# Designing a minibinder for the Myb-like domain of ASR3

Our target is the Myb-like domain of the trihelix transcription factor ASR3 from Arabidopsis thaliana.

Target sequence: RWTRQEILVLIQGKRVAENRVRRGRAAGMALGSGQMEPKWASVSSYCKRHGVNRGPVQCRKRWSNLA

Starting binder sequence: NFLDASSDDDLGGLSREDARIAIAFARVELDGAPEMPRARRRFRRLVAAGEYGEAIDFFSRTFVAKRPSEVPPEMLEILRTFLANQ

This is the structural model for those sequences.
Amino acid sequence: RWTRQEILVLIQGKRVAENRVRRGRAAGMALGSGQMEPKWASVSSYCKRHGVNRGPVQCRKRWSNLA
Amino acid sequence: NFLDASSDDDLGGLSREDARIAIAFARVELDGAPEMPRARRRFRRLVAAGEYGEAIDFFSRTFVAKRPSEVPPEMLEILRTFLANQ
Repeated sequence: RWTRQEILVLIQGKRVAENRVRRGRAAGMALGSGQMEPKWASVSSYCKRHGVNRGPVQCRKRWSNLA
Repeated sequence: NFLDASSDDDLGGLSREDARIAIAFARVELDGAPEMPRARRRFRRLVAAGEYGEAIDFFSRTFVAKRPSEVPPEMLEILRTFLANQ
């Protein structure tokens, strides 16, 4: 079960990953190619750097319950 | 149900993704603030009614305005336009 602090880290990790996608799209990298799983690897890496030991699937599942 | 069915006009000028992030953060913060039960209830009612921009504005004018140091800088940046309208 995710603690409140872990969810706050997850939320920030999701935000950082989306900023990367927006920058890639502005540079023309988003020409119809979606990246379904790489953003959750980035979110998981963010979480782990901040002491939240959760994998990409766990991050995606927890986020889906927030949305 | 949540944001997926909303028009962009209901989001107070935020992208759909930024609105999801703002609402998720607000839920987490208000769940952790037992001293603000009326704010939590009003926020939840606005979200349930699909008033997502108003919910985010309410959170900005209450929790965030009173406790900006408790809000991560990236979250404050998402909310910048709302906070400037205070």

Every structure and binding effect here is inferred by computation rather than observed.

## Design 1

The binder's I21, A24 and D31 lie in helix 1, with no reliable placement on the target to show what they touch. If we make I21K/A24V/D31W, do we lose affinity?

Prediction: No, but it stays equally poor. The variant cannot be placed reliably either, so the starting design remains the baseline.

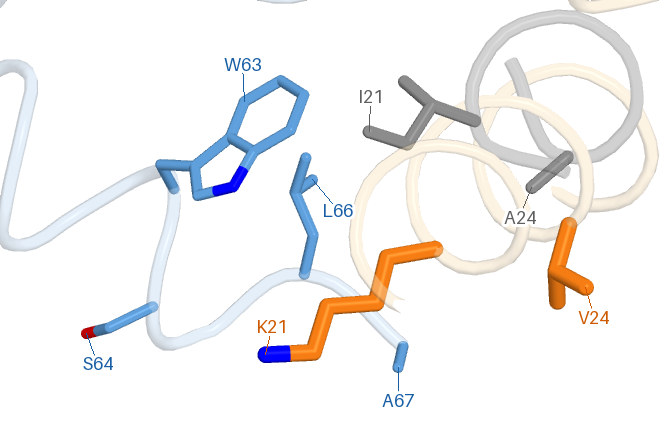
I21K and A24V with target W63, S64, L66 and A67, the old binder overlaid on the new pose (old side chains gray, new ones orange, target residues blue). Here and below, any dashes link polar atoms that lie close in one sampled model; the description keeps to bonds found in a majority of the models.

## Design 2

The binder's F25 sits in helix 1, and E51 and R67 in loops, all with unknown contacts. What verdict would you give F25T/E51R/R67H for binding the target?

Prediction: Favourable; binding goes up, and this becomes the baseline. The binder now has a defined position, with T25 grazing target L8 and I11, while R51 and H67 make no lasting contact. Removing the bulky ring may let helix 1 approach these hydrophobic residues, though we cannot separate the three changes.

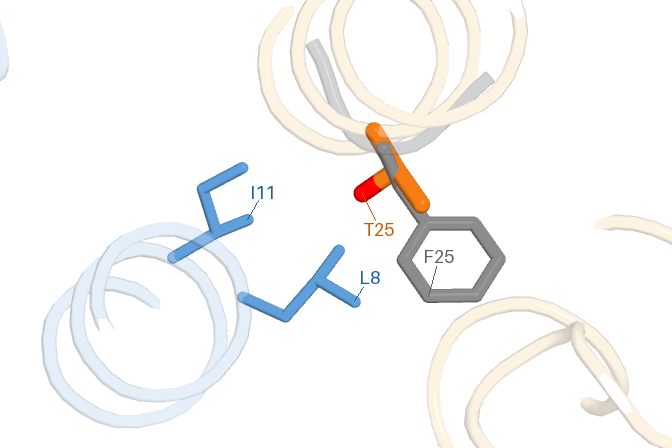
F25T beside target L8 and I11.

## Design 3

In binder helix 1, E17 rests against target E18, and I21 against target I11, R15 and W63. E77, in helix 4, brushes target R15. Does E17M/I21D/E77W compromise recognition of the target?

Prediction: Yes, recognition is compromised, and the binder's position becomes uncertain. A likely cost is putting charged aspartate where isoleucine covered hydrophobic surface.

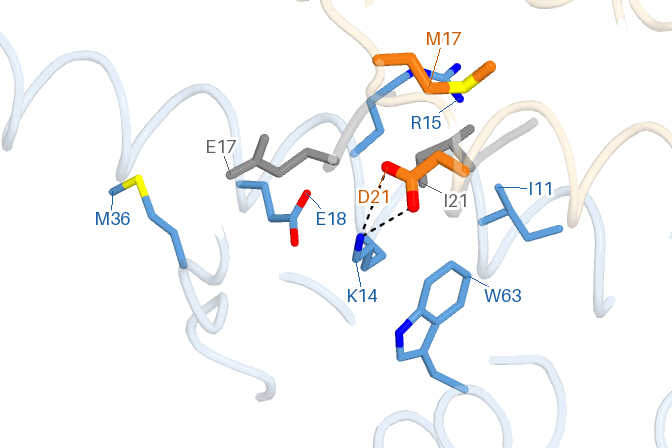
I21D and E17M among target I11, K14, R15, E18, M36 and W63.

## Design 4

Binder D18 forms a salt bridge with target R15, V28 lies against target I7 and L8, and loop residue P72 skims target L8 and Q12. Is D18W/V28E/P72F worth synthesizing if our goal is tighter binding?

Prediction: No, it is expected to bind far worse. No dependable arrangement emerges. Tryptophan cannot replace aspartate's charge pairing with arginine, which may account for part of the loss.

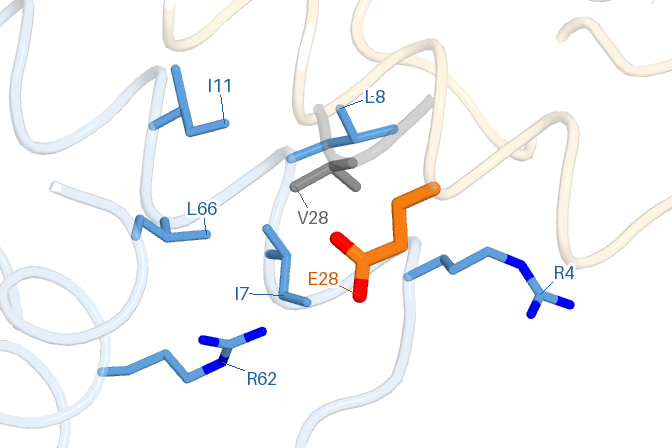
V28E with target R4, I7, L8, I11, R62 and L66.

## Design 5

In the binder's opening loop, N1 grazes target A67 and F2 leans on it. E29, in helix 1, forms a salt bridge with target R4 and lies against target L8. If we make N1S/F2S/E29V, do we lose affinity?

Prediction: Yes, affinity falls. Serine offers much less packing surface than phenylalanine, and valine is shorter than glutamate, but with no clear pose we cannot tell which difference matters.

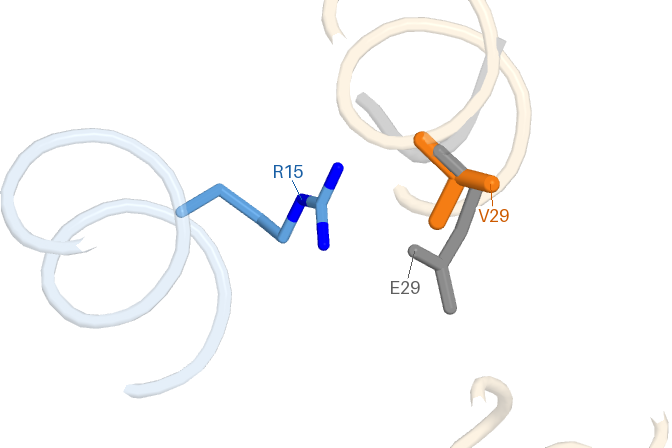
E29V and target R15, with the old binder overlaid on the new pose.

## Design 6

Binder loop residue D4 has no regular partner, T25 lightly meets target L8 and I11, and E29 engages target R4 and L8. What verdict would you give D4S/T25Y/E29V?

Prediction: Unfavourable; binding goes down, and the complex is poorly defined. Tyrosine returns a large ring to position 25, where it may crowd the target's surface.

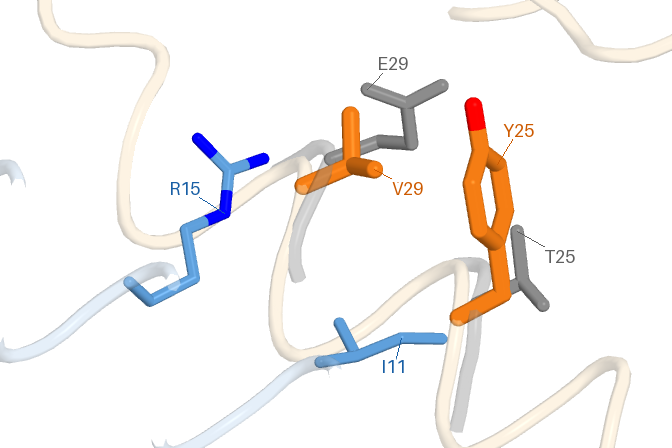
E29V and T25Y with target I11 and R15, the old binder superimposed on the new pose.

## Design 7

Binder V28 and E29 together cover target R4, I7 and L8, while E74 in helix 4 just reaches target Q12, R15 and V16. Does V28Y/E29D/E74T compromise recognition?

Prediction: Yes, severely, leaving no trustworthy pose. Tyrosine may be too bulky for position 28, and aspartate has less nonpolar surface than glutamate to offer target L8.

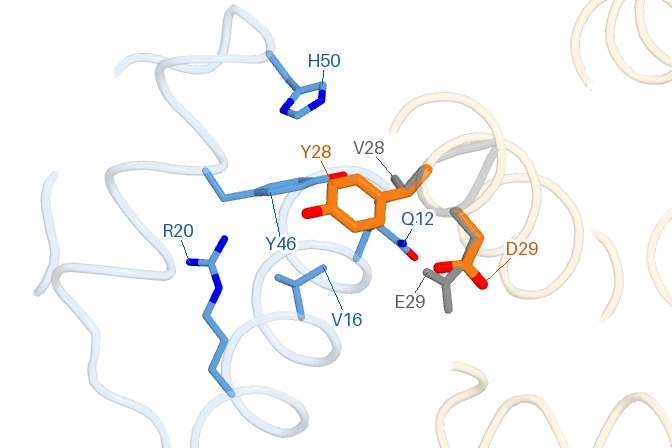
V28Y and E29D with target Q12, V16, R20, Y46 and H50, the old binder overlaid on the new pose.

## Design 8

Binder A24, in helix 1, nestles against target I11 and W63. E29 meets target R4 and L8, and D4 has no lasting contact. Is D4E/A24V/E29D worth synthesizing for tighter binding?

Prediction: No, binding looks much weaker. The binder finds no settled position, so contacts cannot explain the loss. E29D is a suspect, since it also appears in Design 7, but it is tested alone in neither.

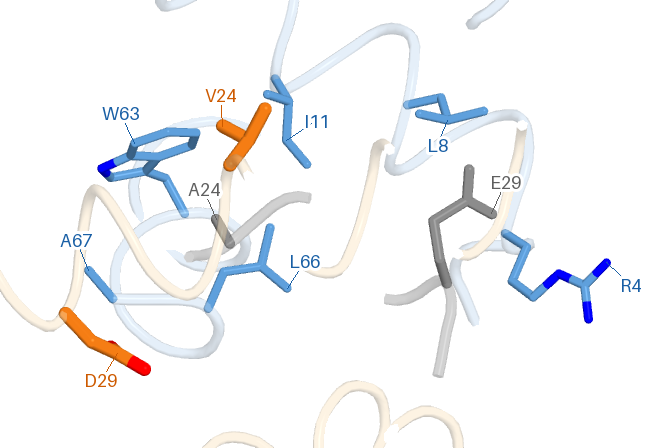
A24V and E29D with target R4, L8, I11, W63, L66 and A67.

## Design 9

Binder I21 sits against target I11, R15 and W63, and I78 presses on the same arginine from helix 4. N1 brushes target A67. If we make N1W/I21S/I78Y, do we lose affinity?

Prediction: Yes, affinity falls sharply, and the placement becomes unreliable. Small, polar serine probably leaves a gap in the hydrophobic packing, while tyrosine may fit poorly beside target R15.

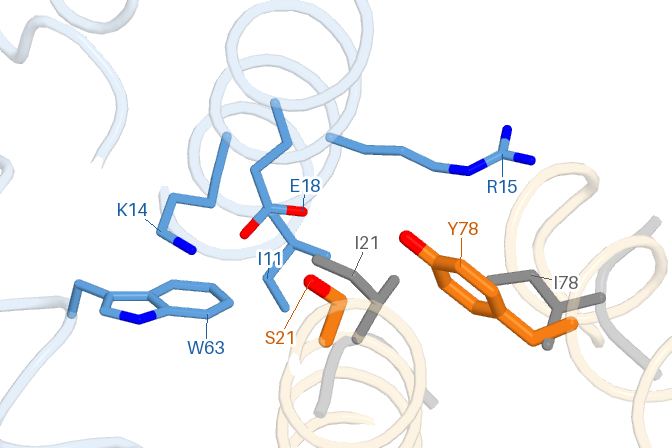
I21S and I78Y with target I11, K14, R15, E18 and W63.

## Design 10

Along binder helix 1, D18 pairs with target R15, R27 hydrogen-bonds to the backbone of target L66, and V28 covers target I7 and L8. What is your verdict on D18L/R27I/V28Q?

Prediction: Strongly unfavourable; binding drops a long way, with no convincing pose. As in Design 4, losing the negative charge at position 18 is a plausible cause, though it comes with other changes.

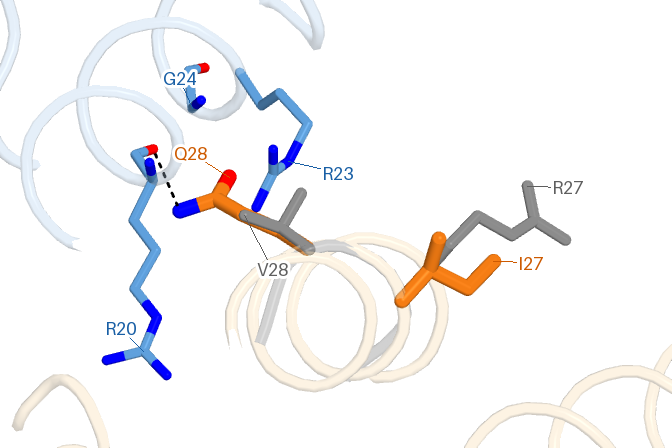
V28Q and R27I with target R20, R23 and G24, the old binder superimposed on the new pose.

## Design 11

Binder R20, in helix 1, grazes target W63, and its neighbour I21 fits against target I11, R15 and W63. P72 skims target L8 and Q12. Does R20L/I21H/P72H compromise recognition?

Prediction: Yes, badly, and no new contacts can be trusted. Histidine's flat, polar ring is probably a poor substitute for isoleucine. Replacing proline may also loosen the loop before helix 4.

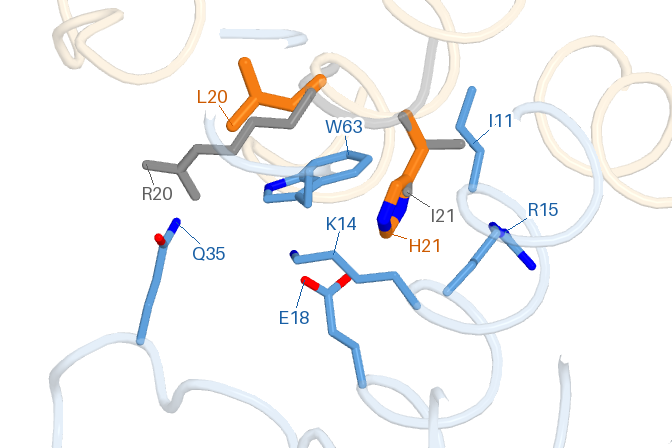
I21H and R20L among target I11, K14, R15, E18, Q35 and W63.

## Design 12

Binder E17 lies against target E18, R20 just reaches target W63, and R27 bonds to the backbone of target L66. Would you synthesize E17Y/R20M/R27Y to get tighter binding?

Prediction: No, it is expected to bind far worse. The variant trades charged side chains on helix 1 for large, uncharged ones, but its position is too uncertain for contacts to reveal the cause.

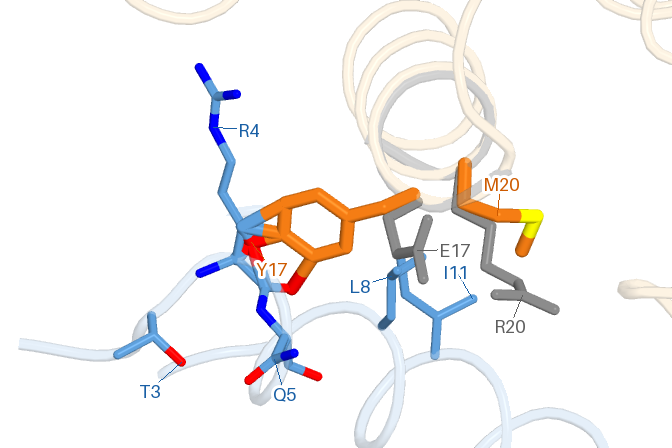
E17Y and R20M with target T3, R4, Q5, L8 and I11, the old binder overlaid on the new pose.

## Design 13

Binder T25 makes glancing contact with target L8 and I11, as E74 does with target Q12, R15 and V16. G32, in helix 1, has no regular partner. If we make T25F/G32S/E74D, do we lose affinity?

Prediction: Probably, though the drop is in some doubt. Position 25 regains its original phenylalanine and the binder again lacks a clear pose, consistent with a ring getting in the way there.

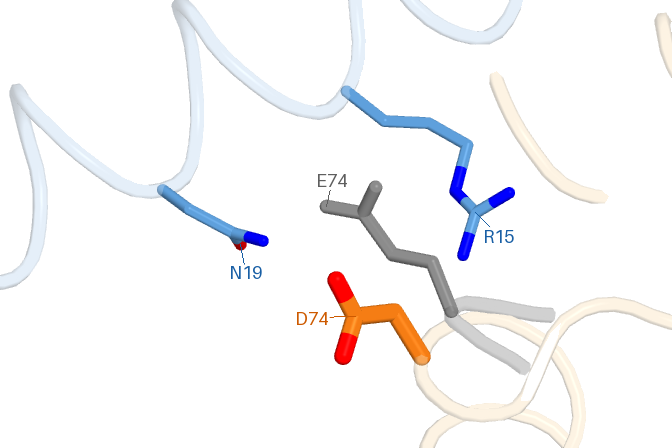
E74D with target R15 and N19, the old binder superimposed on the new pose.

## Design 14

Binder T25 brushes target L8 and I11, P72 brushes target L8 and Q12, and R27 bonds to the backbone of target L66. What verdict would you give T25V/R27M/P72Q?

Prediction: Very unfavourable; binding falls steeply, and Design 2 remains the baseline. There is no dependable pose to inspect. Valine is about the size of threonine, so bulk is an unlikely explanation; the missing hydroxyl or a more flexible loop might matter.

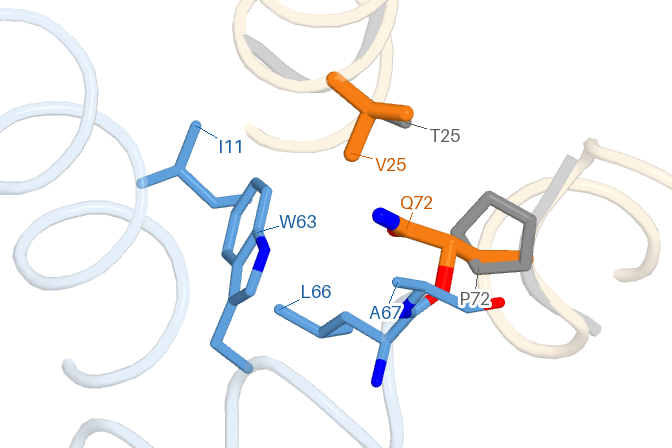
P72Q and T25V with target I11, W63, L66 and A67, the old binder overlaid on the new pose.

## Design 15

Binder A24 rests on target I11 and W63, while E29 forms its salt bridge with target R4 and lies against target L8. K66, in helix 3, has no lasting contact. Does A24L/E29L/K66R compromise recognition?

Prediction: No, recognition improves greatly, and we have a new baseline. L24 reaches across target W63, L66 and A67, L29 only grazes target L8, and R66 has no regular partner. Binder V28 now leans on target R4, while F2 and E17 lose their packing against target A67 and E18, respectively.

Wider hydrophobic coverage from position 24 may drive the gain, although no change is isolated. The salt bridge to target R4 appears dispensable in this combination.

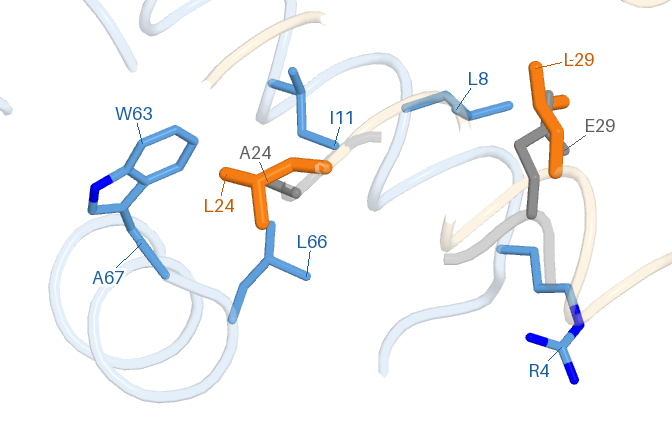
A24L and E29L with target R4, L8, I11, W63, L66 and A67.

## Design 16

In this baseline, binder R20 skims target W63, R27 bonds to the backbone of target L66, and V28 sits against target R4 and L8. Is R20Y/R27I/V28E worth synthesizing if our goal is tighter binding?

Prediction: Probably not; binding looks about the same, so we keep the baseline. Y20 settles against target W63, I27 loses the hydrogen bond, and E28 lies along target I7 and L8. Elsewhere, binder D18 gains a salt bridge to target R22, and E17 and I21 gain packing against target E18 and K14, respectively.

Gains and losses may cancel. Notice that V28E and R27I are tolerated here, which cautions against blaming them for Designs 4 and 10.

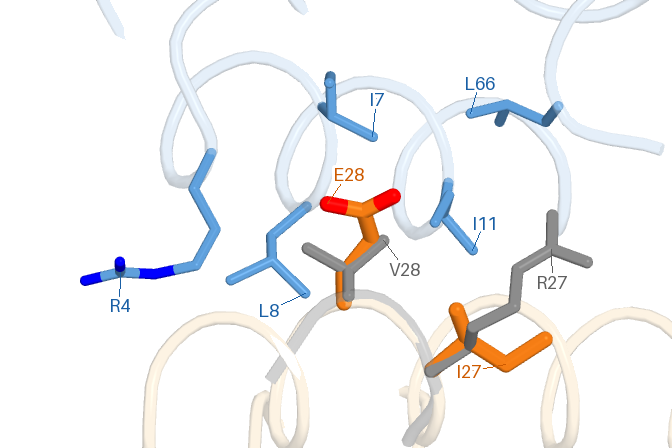
V28E and R27I with target R4, I7, L8, I11 and L66.

## Design 17

Binder D18 pairs with target R15, V28 rests on target R4 and L8, and G32 now just reaches target R4. If we make D18Y/V28W/G32W, do we lose affinity?

Prediction: Yes, a great deal, and the binder can no longer be placed with confidence. Tyrosine removes the charge facing target R15, and the added rings may keep helix 1 from lying close to the surface.

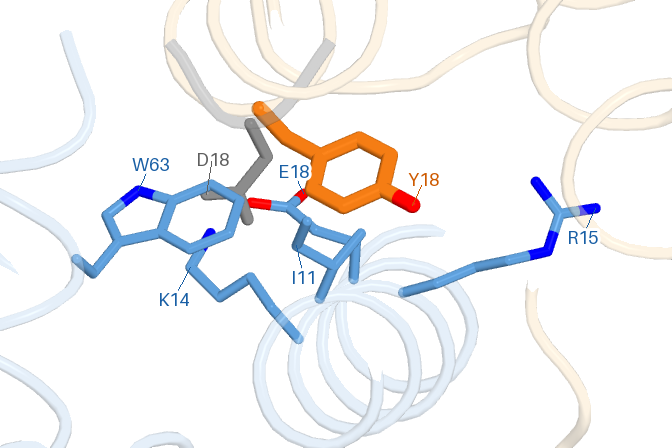
D18Y with target I11, K14, R15, E18 and W63, the old binder superimposed on the new pose.

## Design 18

Binder L24 covers target W63, L66 and A67. In helix 4, E74 lies against target Q12 and M75 has no lasting contact. What verdict would you give L24V/E74D/M75L?

Prediction: Mildly favourable; binding goes up slightly, and these changes join the baseline. V24 fits against target I11, W63 and L66, D74 forms a salt bridge with target R15, and L75 has no regular partner. Binder F2 regains its packing on target A67, as does I21 on target W63.

The shorter acid may line up better with the arginine, and valine may leave its neighbours more room. Both appeared in earlier variants that fared poorly, so their value probably depends on the surrounding sequence.

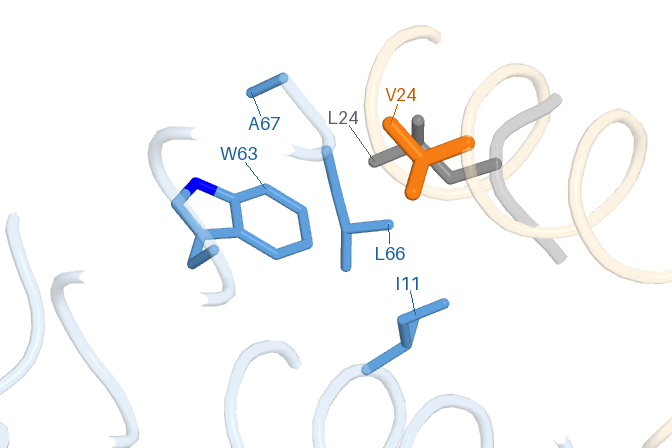
L24V with target I11, W63, L66 and A67.

## What does this target want from a binder?

Design 18 is the best overall, with a confidently modelled interface and far better predicted binding than the start. It carries A24V/F25T/E29L/E51R/K66R/R67H/E74D/M75L.

Final binder sequence: NFLDASSDDDLGGLSREDARIAIVTARVLLDGAPEMPRARRRFRRLVAAGRYGEAIDFFSRTFVARHPSEVPPDLLEILRTFLANQ

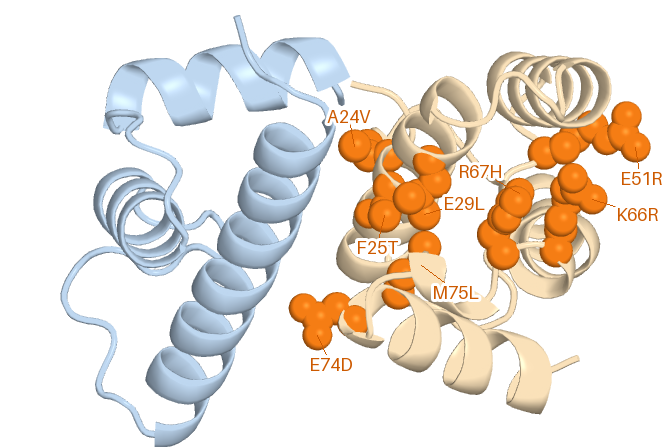
The whole final complex, with the target pale blue, the binder pale orange and side chains that differ from the start as orange spheres.

The predictions favour a hydrophobic face on binder helix 1, laid over target I7, L8, I11, W63 and L66. That means isoleucine at 21, valine or leucine at 24, valine at 28 and leucine at 29, with small threonine at 25. Around this face, binder F2 meets target A67, R20 meets target W63, and R27 bonds to the backbone of target L66, although positions 20, 27 and 28 tolerate one joint replacement.

They also favour negative charge around target R15, supplied by binder D18, D74 and E77, with I21 and I78 packed against that arginine.

They disfavour polar or charged residues at binder position 21, loss of the acid at 18, aromatic rings at 25 or 28, and replacement of P72. Because every design combines several changes, each of these preferences is an inference from the pattern across designs.